A loop valine, set between a histidine and a glycine–phenylalanine pair, marked the site studied on a bacterial HypC/HybG/HupF family hydrogenase formation chaperone. The binder was an antibody Fv. All structures and binding effects described here were inferred by computation, not observed.

Target: MCLGIPGQIIEITDMQNQLATVRIGGVKRQVNVACIIDDQHPIESCVGDWVLVHVGFAMNRIDQDEAAETLGILQEIAAD

Starting Fv: VH: DVQLQESGPSLVKPSQTLSLTCSVTGDSVTSDFWSWIRKFPGNRLEYMGYVFPKGIIFYNPSLKSRISITRDTSKNQYYLDLNSVTTEDTATYYCANGLLSYWGQGTLVTVSA VL: DIVLTQSPATLSVTPGNSVSLSCRASQSVELDLHWYQQKSHESPRLLIKYAAIRESGIPSRFRGRGRGTRFRLSINSVETEDFGMYFCQQALDQLMTFGGGTKLEIK

Predicted starting complex, target first:
């Protein structure tokens, strides 16, 4: 079971504090993206990325197939 | 097997700085994010803050002007400093990993004249 | 801040009976809701993560359900070792918050 809930970065809301809006299921939340930013991945490049979100931070990038699989598993368990 | 243990004084006077150490064994302080949580009399839990592997830090805004969390990778320890304490800071203090799946045993700190 | 409201504050039960504990969030936390048990003089223990996933070693009599703003923890056939405090906690926002707790006590 993965460490977080998948979400997609939809826009940067605060460049200085490295905050972005991430869509997590049916909700949008402000998320800190500092953990996934480096010299090769500047903050401007992260819009559209899929990430695992935990404690309001984007912990790491995941691909779209991984995101869909994880969401499917979590939603099935919770519906039970 | 990951184990955490809090250490520090059990009694602190008002206006002083409360300083606690968390010793981590079975994992590195750089391989996870590490948290401080406190439990007040009356069973209210409050999340205080954490430090991430890359050194990114989050502090509870209610504590932002008084709290500092640091780490020492050579000792595999991380620390809580809470400045200007009052009797309202009396609580049991816990260290824990970022998933809150491993907790220290907790240490009661009393702030009293 | 996301406020978590737990009810009831206290639940008195005879061992062998089943109980259900409630946690309500002031805004949606999706599935990012977790349950902890704390017995007297012990540290909190993670029971359920992501609304419904039991942590390793947690007995199957503990079951979680919910999504969004309403969550429940059920304990089927309560055993004497189950008495203590139960807390829900959300980790969706940067500031994690805990509910006020439900005390499970012997009737």
């Amino acid at each position: 079971m993965c460490l977080g809930i998948p979400g997609q970065i939809i826009e940067i809301t605060d460049m200085q504090n490295q905050l972005a809006t991430v869509r997590i299921g049916g909700v949008k939340r402000q998320v800190n993206v500092a953990c996934i930013i480096d010299d090769q991945h500047p903050i401007e490049s992260c819009v559209g990325d899929w990430v695992l979100v935990h404690v309001g931070f984007a912990m790491n990038r995941i691909d779209q197939d991984e995101a869909a699989e994880t969401l499917g598993i979590l939603q099935e368990i919770a519906a039970d | 097997d990951v184990q955490l243990q809090e250490s520090g004084p059990s009694l602190v006077k008002p206006s002083q700085t409360l300083s606690l150490t968390c010793s981590v064994t079975g994992d590195s302080v750089t391989s996870d994010f590490w948290s401080w949580i406190r439990k007040f009399p009356g069973n209210r839990l409050e999340y205080m803050g954490y430090v991430f592997p890359k050194g990114i830090i989050f502090y509870n805004p209610s504590l932002k002007s008084r709290i500092s969390i640091t780490r020492d990778t050579s000792k595999n320890q991380y620390y809580l400093d809470l400045n200007s304490v009052t009797t309202e800071d009396t609580a049991t203090y816990y260290c824990a990993n970022g998933l809150l799946s491993y907790w220290g045993q907790g240490t009661l700190v009393t702030v009293s004249a | 801040d996301i406020v978590l409201t737990q009810s009831p504050a206290t639940l008195s039960v005879t061992p062998g009976n089943s109980v259900s504990l409630s946690c309500r969030a002031s805004q949606s936390v999706e599935l990012d809701l977790h349950w902890y048990q704390q017995k007297s003089h012990e540290s909190p223990r993670l029971l359920i993560k992501y609304a419904a996933i039991r942590e390793s070693g947690i007995p199957s009599r503990f079951r979680g359900r919910g999504r969004g703003t309403r969550f429940r923890l059920s304990i089927n056939s309560v055993e004497t070792e189950d008495f203590g405090m139960y807390f829900c906690q959300q980790a969706l926002d940067q500031l994690m918050t805990f509910g006020g707790g439900t005390k499970l006590e012997i009737k």

Numbering is sequential along each chain. H: and L: mark the antibody's heavy and light chains, and unprefixed residues belong to the target. In the starting model, both chains met at Val55. The heavy chain covered Phe57 and Met59, while the light chain reached Ile5, Arg29 and the helix bearing Leu74. Each design was built on and compared with the baseline, the best design up to that point.

## Design 1

According to the structural model, H:Phe52→His/L:Ala91→Thr left binding essentially unaffected. In CDR-H2, the more polar histidine kept the packing on Cys35 and Phe57 but lost Val55 and Met59. In CDR-L3, threonine preserved a backbone hydrogen bond with Val55, which requires no particular side chain. Neither substitution was retained.

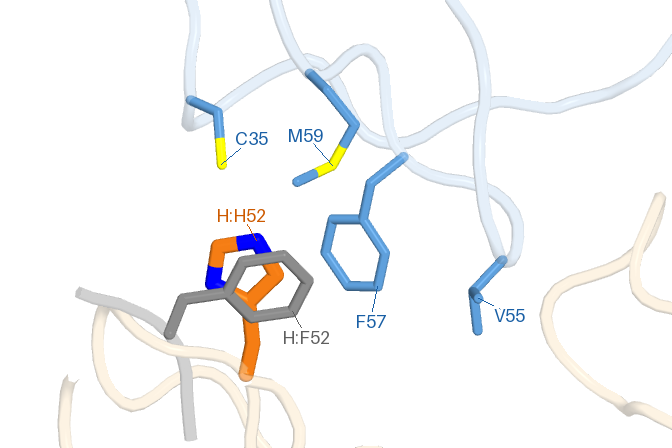
H:Phe52→His near Cys35, Val55, Phe57 and Met59, with the old side chain gray, the new one orange and target residues blue. The close-ups each come from a single predicted structure, whose polar contacts are dashed; the text counts only contacts that most of the models share.

## Design 2

H:Tyr50→Ser/L:Asp32→Thr was predicted to make the Fv bind no differently. Serine gave up the CDR-H2 tyrosine's packing on Val55 and Phe57 and its hydrogen bond to the Val55 backbone. In CDR-L1, threonine lay against Ile5, as aspartate had. Either the tyrosine was dispensable or the less polar threonine offset its loss. The baseline stood.

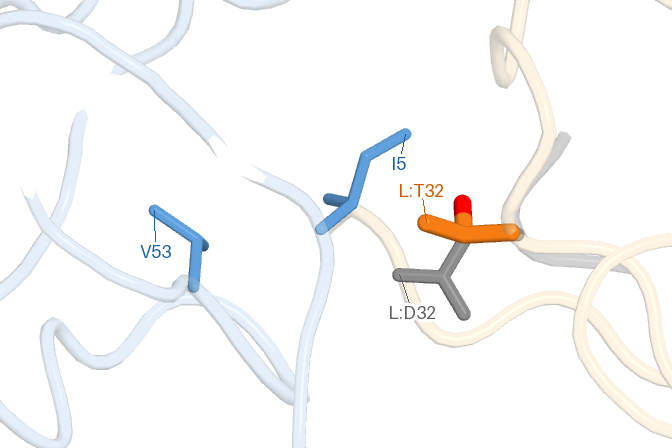
L:Asp32→Thr beside Ile5 and Val53.

## Design 3

Against the target, the H:Ile56→Phe/L:Leu31→Tyr variant performed better than the baseline in the prediction. The CDR-L1 tyrosine kept leucine's contacts with Leu74 and Ala78, added packing on Gln75 and hydrogen-bonded to its backbone. A ring tipped with a hydroxyl plausibly suited this helix. The CDR-H2 phenylalanine retained Ala34 but lost Phe57, so its contribution was unclear. Both substitutions were carried forward.

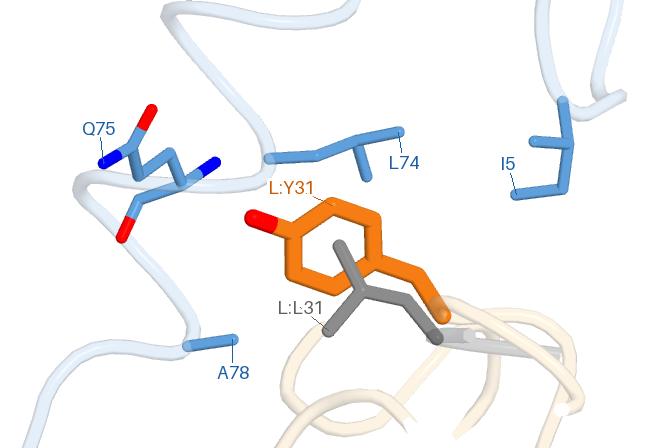
L:Leu31→Tyr with Ile5, Leu74, Gln75 and Ala78.

## Design 4

In the model, H:Pro53→Lys/L:Asp32→Phe greatly increased binding. Aspartate had packed only on Ile5, whereas phenylalanine spanned Ile5, Ile24 and Val53. Replacing a charge with a ring on this nonpolar patch was the likeliest explanation, although it was not tested alone. The CDR-H2 lysine only grazed Cys35, where proline had made no stable contact, and H:Phe56 gained Asn32 and Phe57. This became the baseline.

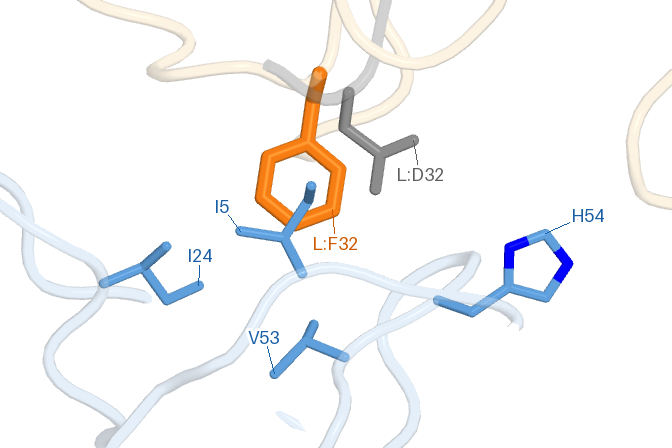
L:Asp32→Phe among Ile5, Ile24, Val53 and His54.

## Design 5

With L:Glu30→Asp/L:Leu92→Asp, the Fv was expected to bind worse. In CDR-L1, glutamate had packed on Ile24, Gly25 and Val27 and hydrogen-bonded to the Gly26 backbone. The shorter aspartate lost that bond and most of the packing. L:Asp92 traded leucine's packing on Arg29 for a salt bridge and backbone hydrogen bonds, yet the pair was still discarded.

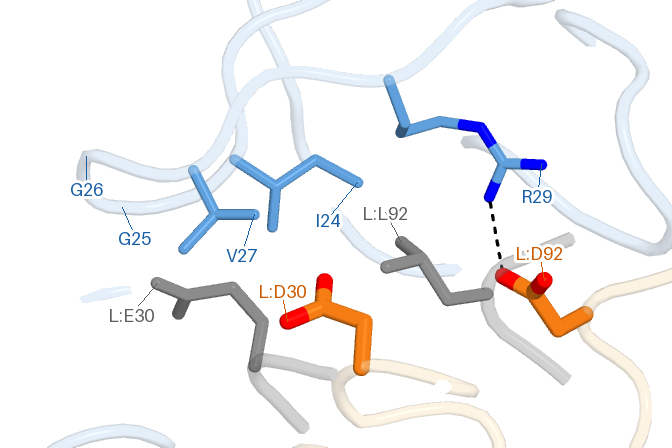
L:Glu30→Asp/L:Leu92→Asp with Ile24, Gly26, Val27 and Arg29.

## Design 6

The L:Ala52→Phe/L:Ala91→Ile variant was computed to perform far worse than the baseline. The CDR-L2 phenylalanine touched the same Ile77 and Ala78 as alanine, and isoleucine only brushed His54 and Val55. Meanwhile, H:Phe33 lost His54, H:Tyr50 lost Val55 and H:Phe56 lost Asn32. The added bulk may have disturbed the seating of the Fv, and it was not kept.

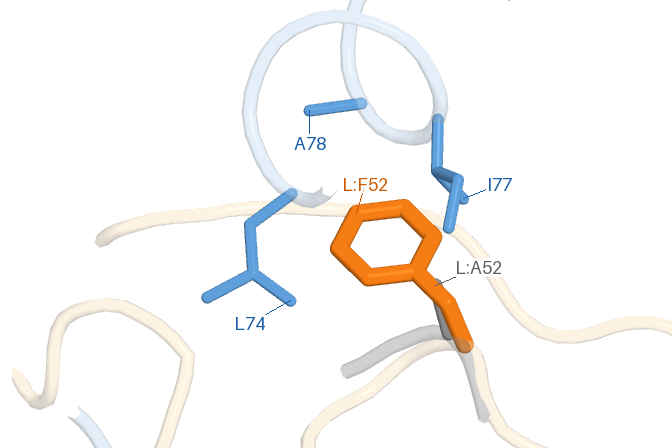
L:Ala52→Phe facing Leu74, Ile77 and Ala78.

## Design 7

The structural model indicated that L:Tyr50→Met/L:Gln94→Asp sharply decreased binding. In CDR-L2, methionine still packed on Gly4 and Ile5 but could not reproduce the tyrosine's hydrogen bond to His54. H:Leu99 also lost His54. In CDR-L3, aspartate kept only the Val55 part of glutamine's faint contacts. Weakened engagement of His54 was a plausible cause, and the baseline remained.

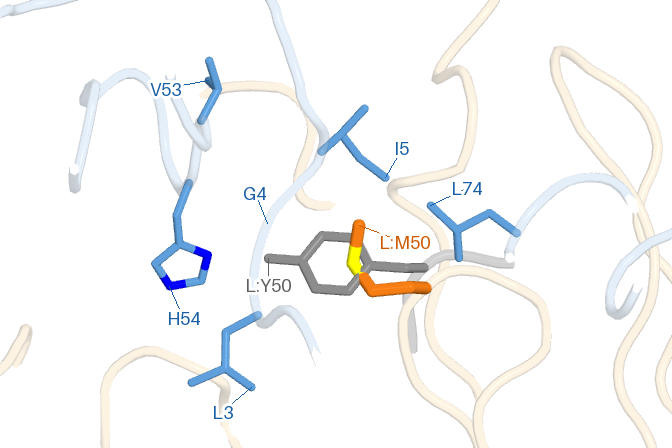
L:Tyr50→Met near Gly4, Ile5 and His54.

## Design 8

H:Phe56→Lys/L:Tyr31→Leu made the Fv bind much worse in the prediction. The flexible, charged lysine scarcely reached Ala34, where the ring had covered Asn32, Ala34 and Phe57. Leucine kept Leu74 but lost Ile5. Removing both aromatics introduced in design 3 supported their joint value without separating their effects, and both stayed in the baseline.

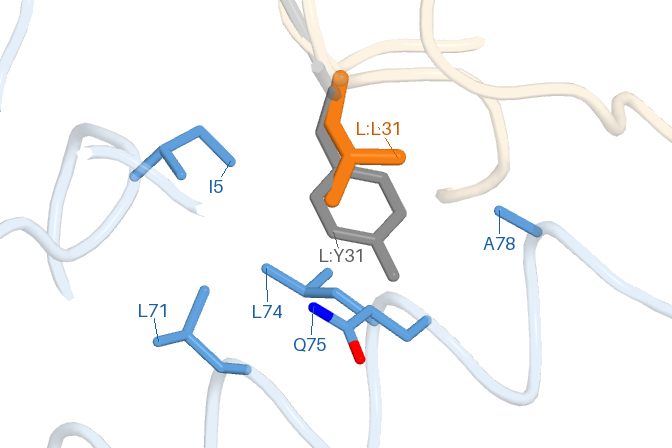
L:Tyr31→Leu with Ile5, Leu74, Gln75 and Ala78.

## Design 9

Against the target, H:Tyr50→Arg/L:Tyr50→His was predicted to fall short of the baseline. Arginine packed on Val55 and hydrogen-bonded to its backbone but lost Phe57. Histidine, like methionine earlier, preserved contact with Gly4 and Ile5 without bonding to His54, perhaps because it lacked tyrosine's reach. Neither was adopted.

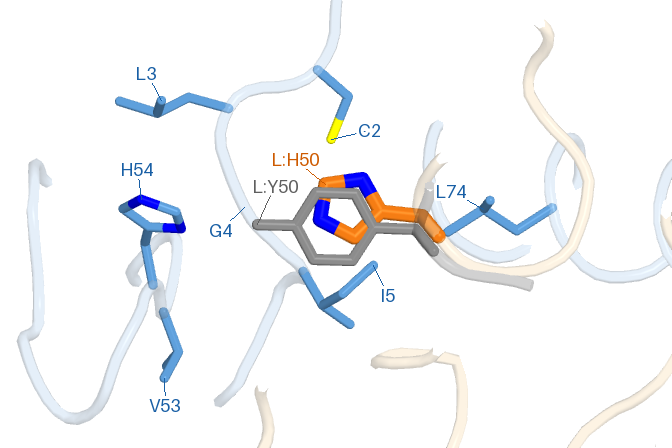
L:Tyr50→His near Gly4, Ile5 and His54.

## Design 10

According to the model, L:Glu30→Leu/L:Ala91→Gly decreased binding. Leucine packed on Ile24, Val27 and Arg29, but lost Gly25 and could not hydrogen-bond to the Gly26 backbone. Glycine, like alanine, was marginal to Val55. Together with design 5, this suggested that L:Glu30 served through both its length and its polar tip. The baseline was unchanged.

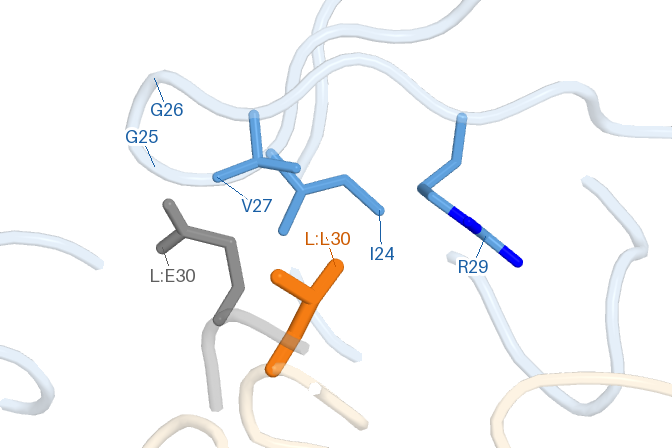
L:Glu30→Leu with Ile24, Gly26, Val27 and Arg29.

## Design 11

H:Phe56→Ile/H:Leu99→Tyr/L:Met96→Thr was expected to make the Fv a weaker binder. Isoleucine kept Phe57 but lost Asn32 and Ala34. In CDR-H3, tyrosine packed on His54 just as leucine had, while the short CDR-L3 threonine lost methionine's contact with Val55. Either loss of packing could have accounted for the result, and the set was dropped.

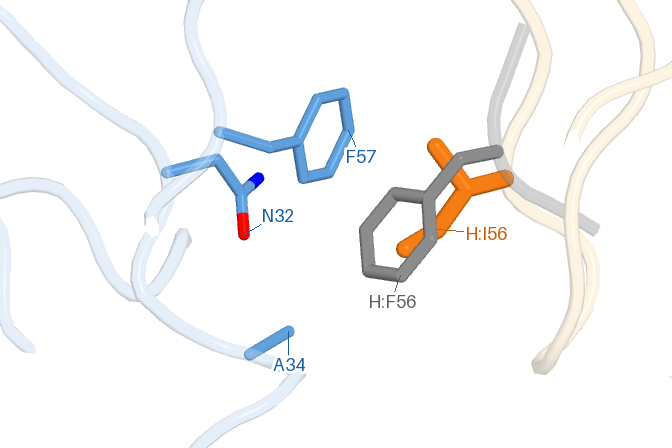
H:Phe56→Ile with Asn32, Ala34 and Phe57.

## Design 12

The H:Phe56→Val/L:Tyr50→Leu variant performed far below the baseline in the calculations. Valine reached only Phe57, leaving Asn32 and Ala34. Leucine kept Ile5 but lost Gly4 and the hydrogen bond to His54. Smaller aliphatic groups appeared to be poor replacements for these rings, though their separate costs were unresolved. The baseline was kept.

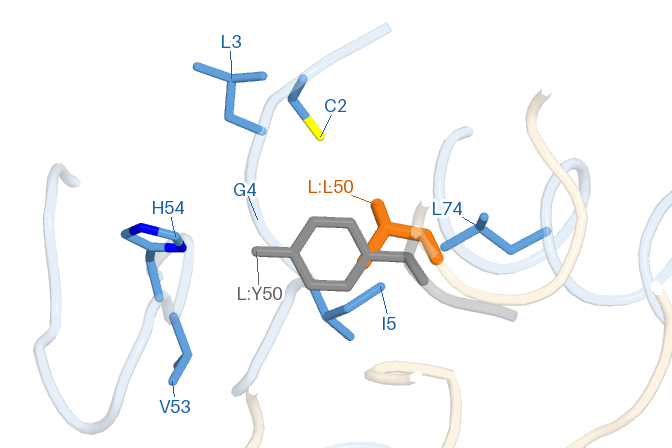
L:Tyr50→Leu near Gly4, Ile5 and His54.

## Design 13

In the structural model, H:Phe56→Tyr/L:Phe32→Asp reduced binding. Tyrosine lost Asn32 but kept Ala34 and Phe57 and added a hydrogen bond to Gln18. Aspartate lost Ile24 and only skimmed Ile5 and Val53. Returning a charge to this nonpolar patch was the more likely liability, consistent with design 4. Neither substitution was carried forward.

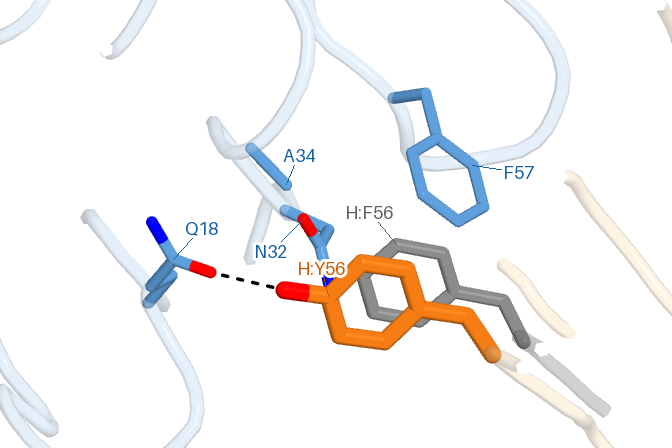
H:Phe56→Tyr with Gln18, Asn32, Ala34 and Phe57.

## Design 14

L:Ala91→Ser/L:Leu92→Ile/L:Gln94→Glu was predicted to make the Fv bind better. Serine remained marginal to Val55, and isoleucine packed on Arg29 as leucine had. Glutamate lightly touched Val55 and Phe57, without glutamine's slight contact with Gly56. The contacts did not explain the gain. All three CDR-L3 substitutions entered the baseline.

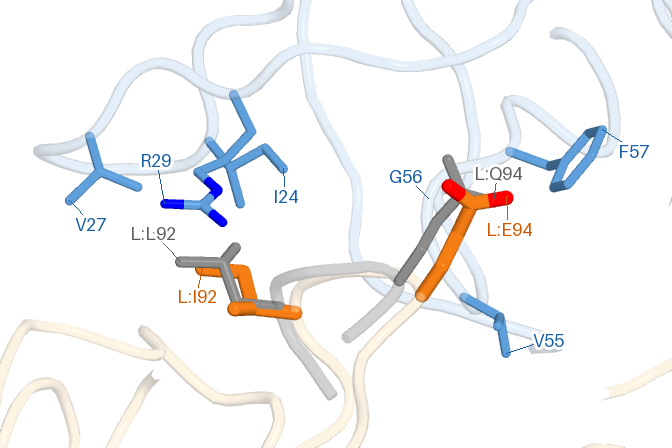
L:Leu92→Ile/L:Gln94→Glu with Arg29, Val55, Gly56 and Phe57.

## Design 15

Against the target, the H:Gly98→Ile/L:Met96→Phe variant was modelled as worse than the baseline. In CDR-H3, isoleucine packed on His54 and Val55, which glycine had hardly reached, and phenylalanine took over methionine's contact with Val55. However, H:Phe33 lost His54 and H:Phe52 lost Met59, suggesting that central bulk displaced existing contacts. The pair was not retained.

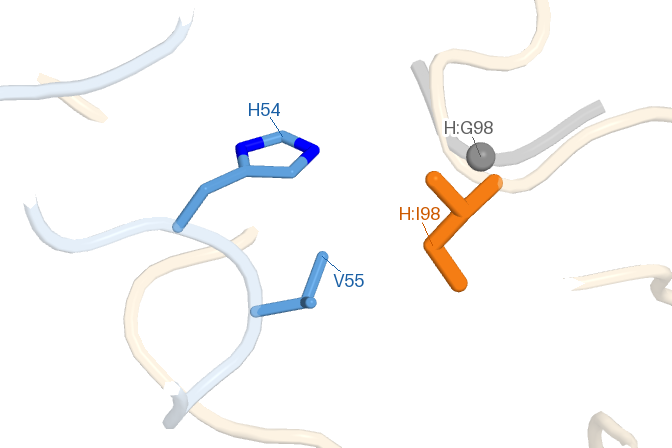
H:Gly98→Ile against His54 and Val55.

## Final design

Design 14 was the best overall and was predicted to bind far better than the starting Fv, with a confidently modelled interface. It carried H:Pro53→Lys/H:Ile56→Phe and L:Leu31→Tyr/L:Asp32→Phe/L:Ala91→Ser/L:Leu92→Ile/L:Gln94→Glu.

Final Fv: VH: DVQLQESGPSLVKPSQTLSLTCSVTGDSVTSDFWSWIRKFPGNRLEYMGYVFKKGFIFYNPSLKSRISITRDTSKNQYYLDLNSVTTEDTATYYCANGLLSYWGQGTLVTVSA VL: DIVLTQSPATLSVTPGNSVSLSCRASQSVEYFLHWYQQKSHESPRLLIKYAAIRESGIPSRFRGRGRGTRFRLSINSVETEDFGMYFCQQSIDELMTFGGGTKLEIK

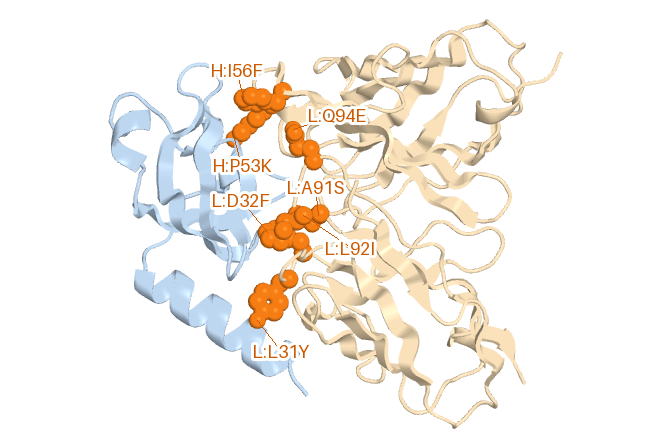
The final complex, with the target pale blue, the Fv pale orange and side chains that differ from the start shown as orange spheres.

Because substitutions were always combined, preferences at single positions remained inferences. The predictions favored aromatic side chains around the site: L:Phe32 on Ile5, Ile24 and Val53, H:Phe56 on Asn32, Ala34 and Phe57, and L:Tyr31 along the Leu74–Ala78 helix. They also favored polar tips with enough reach, as in L:Tyr50 bonding to His54 and L:Glu30 to the Gly26 backbone.

H:Phe33, H:Leu99 and L:Met96 supplied nonpolar cover around His54 and Val55, while Arg29 was met by packing from L:Ile92 and a salt bridge from L:Asp93. H:Tyr50 and H:Phe52 contacted the target but were each replaced in a design of unchanged predicted binding.

The predictions argued against a charge in place of L:Phe32, nonaromatic replacements for H:Phe56, and loss of the hydrogen bonds from L:Tyr50 or L:Glu30. They also favored keeping L:Ala52, L:Ser91 and H:Gly98 small, since designs with large side chains at these positions lost contacts elsewhere.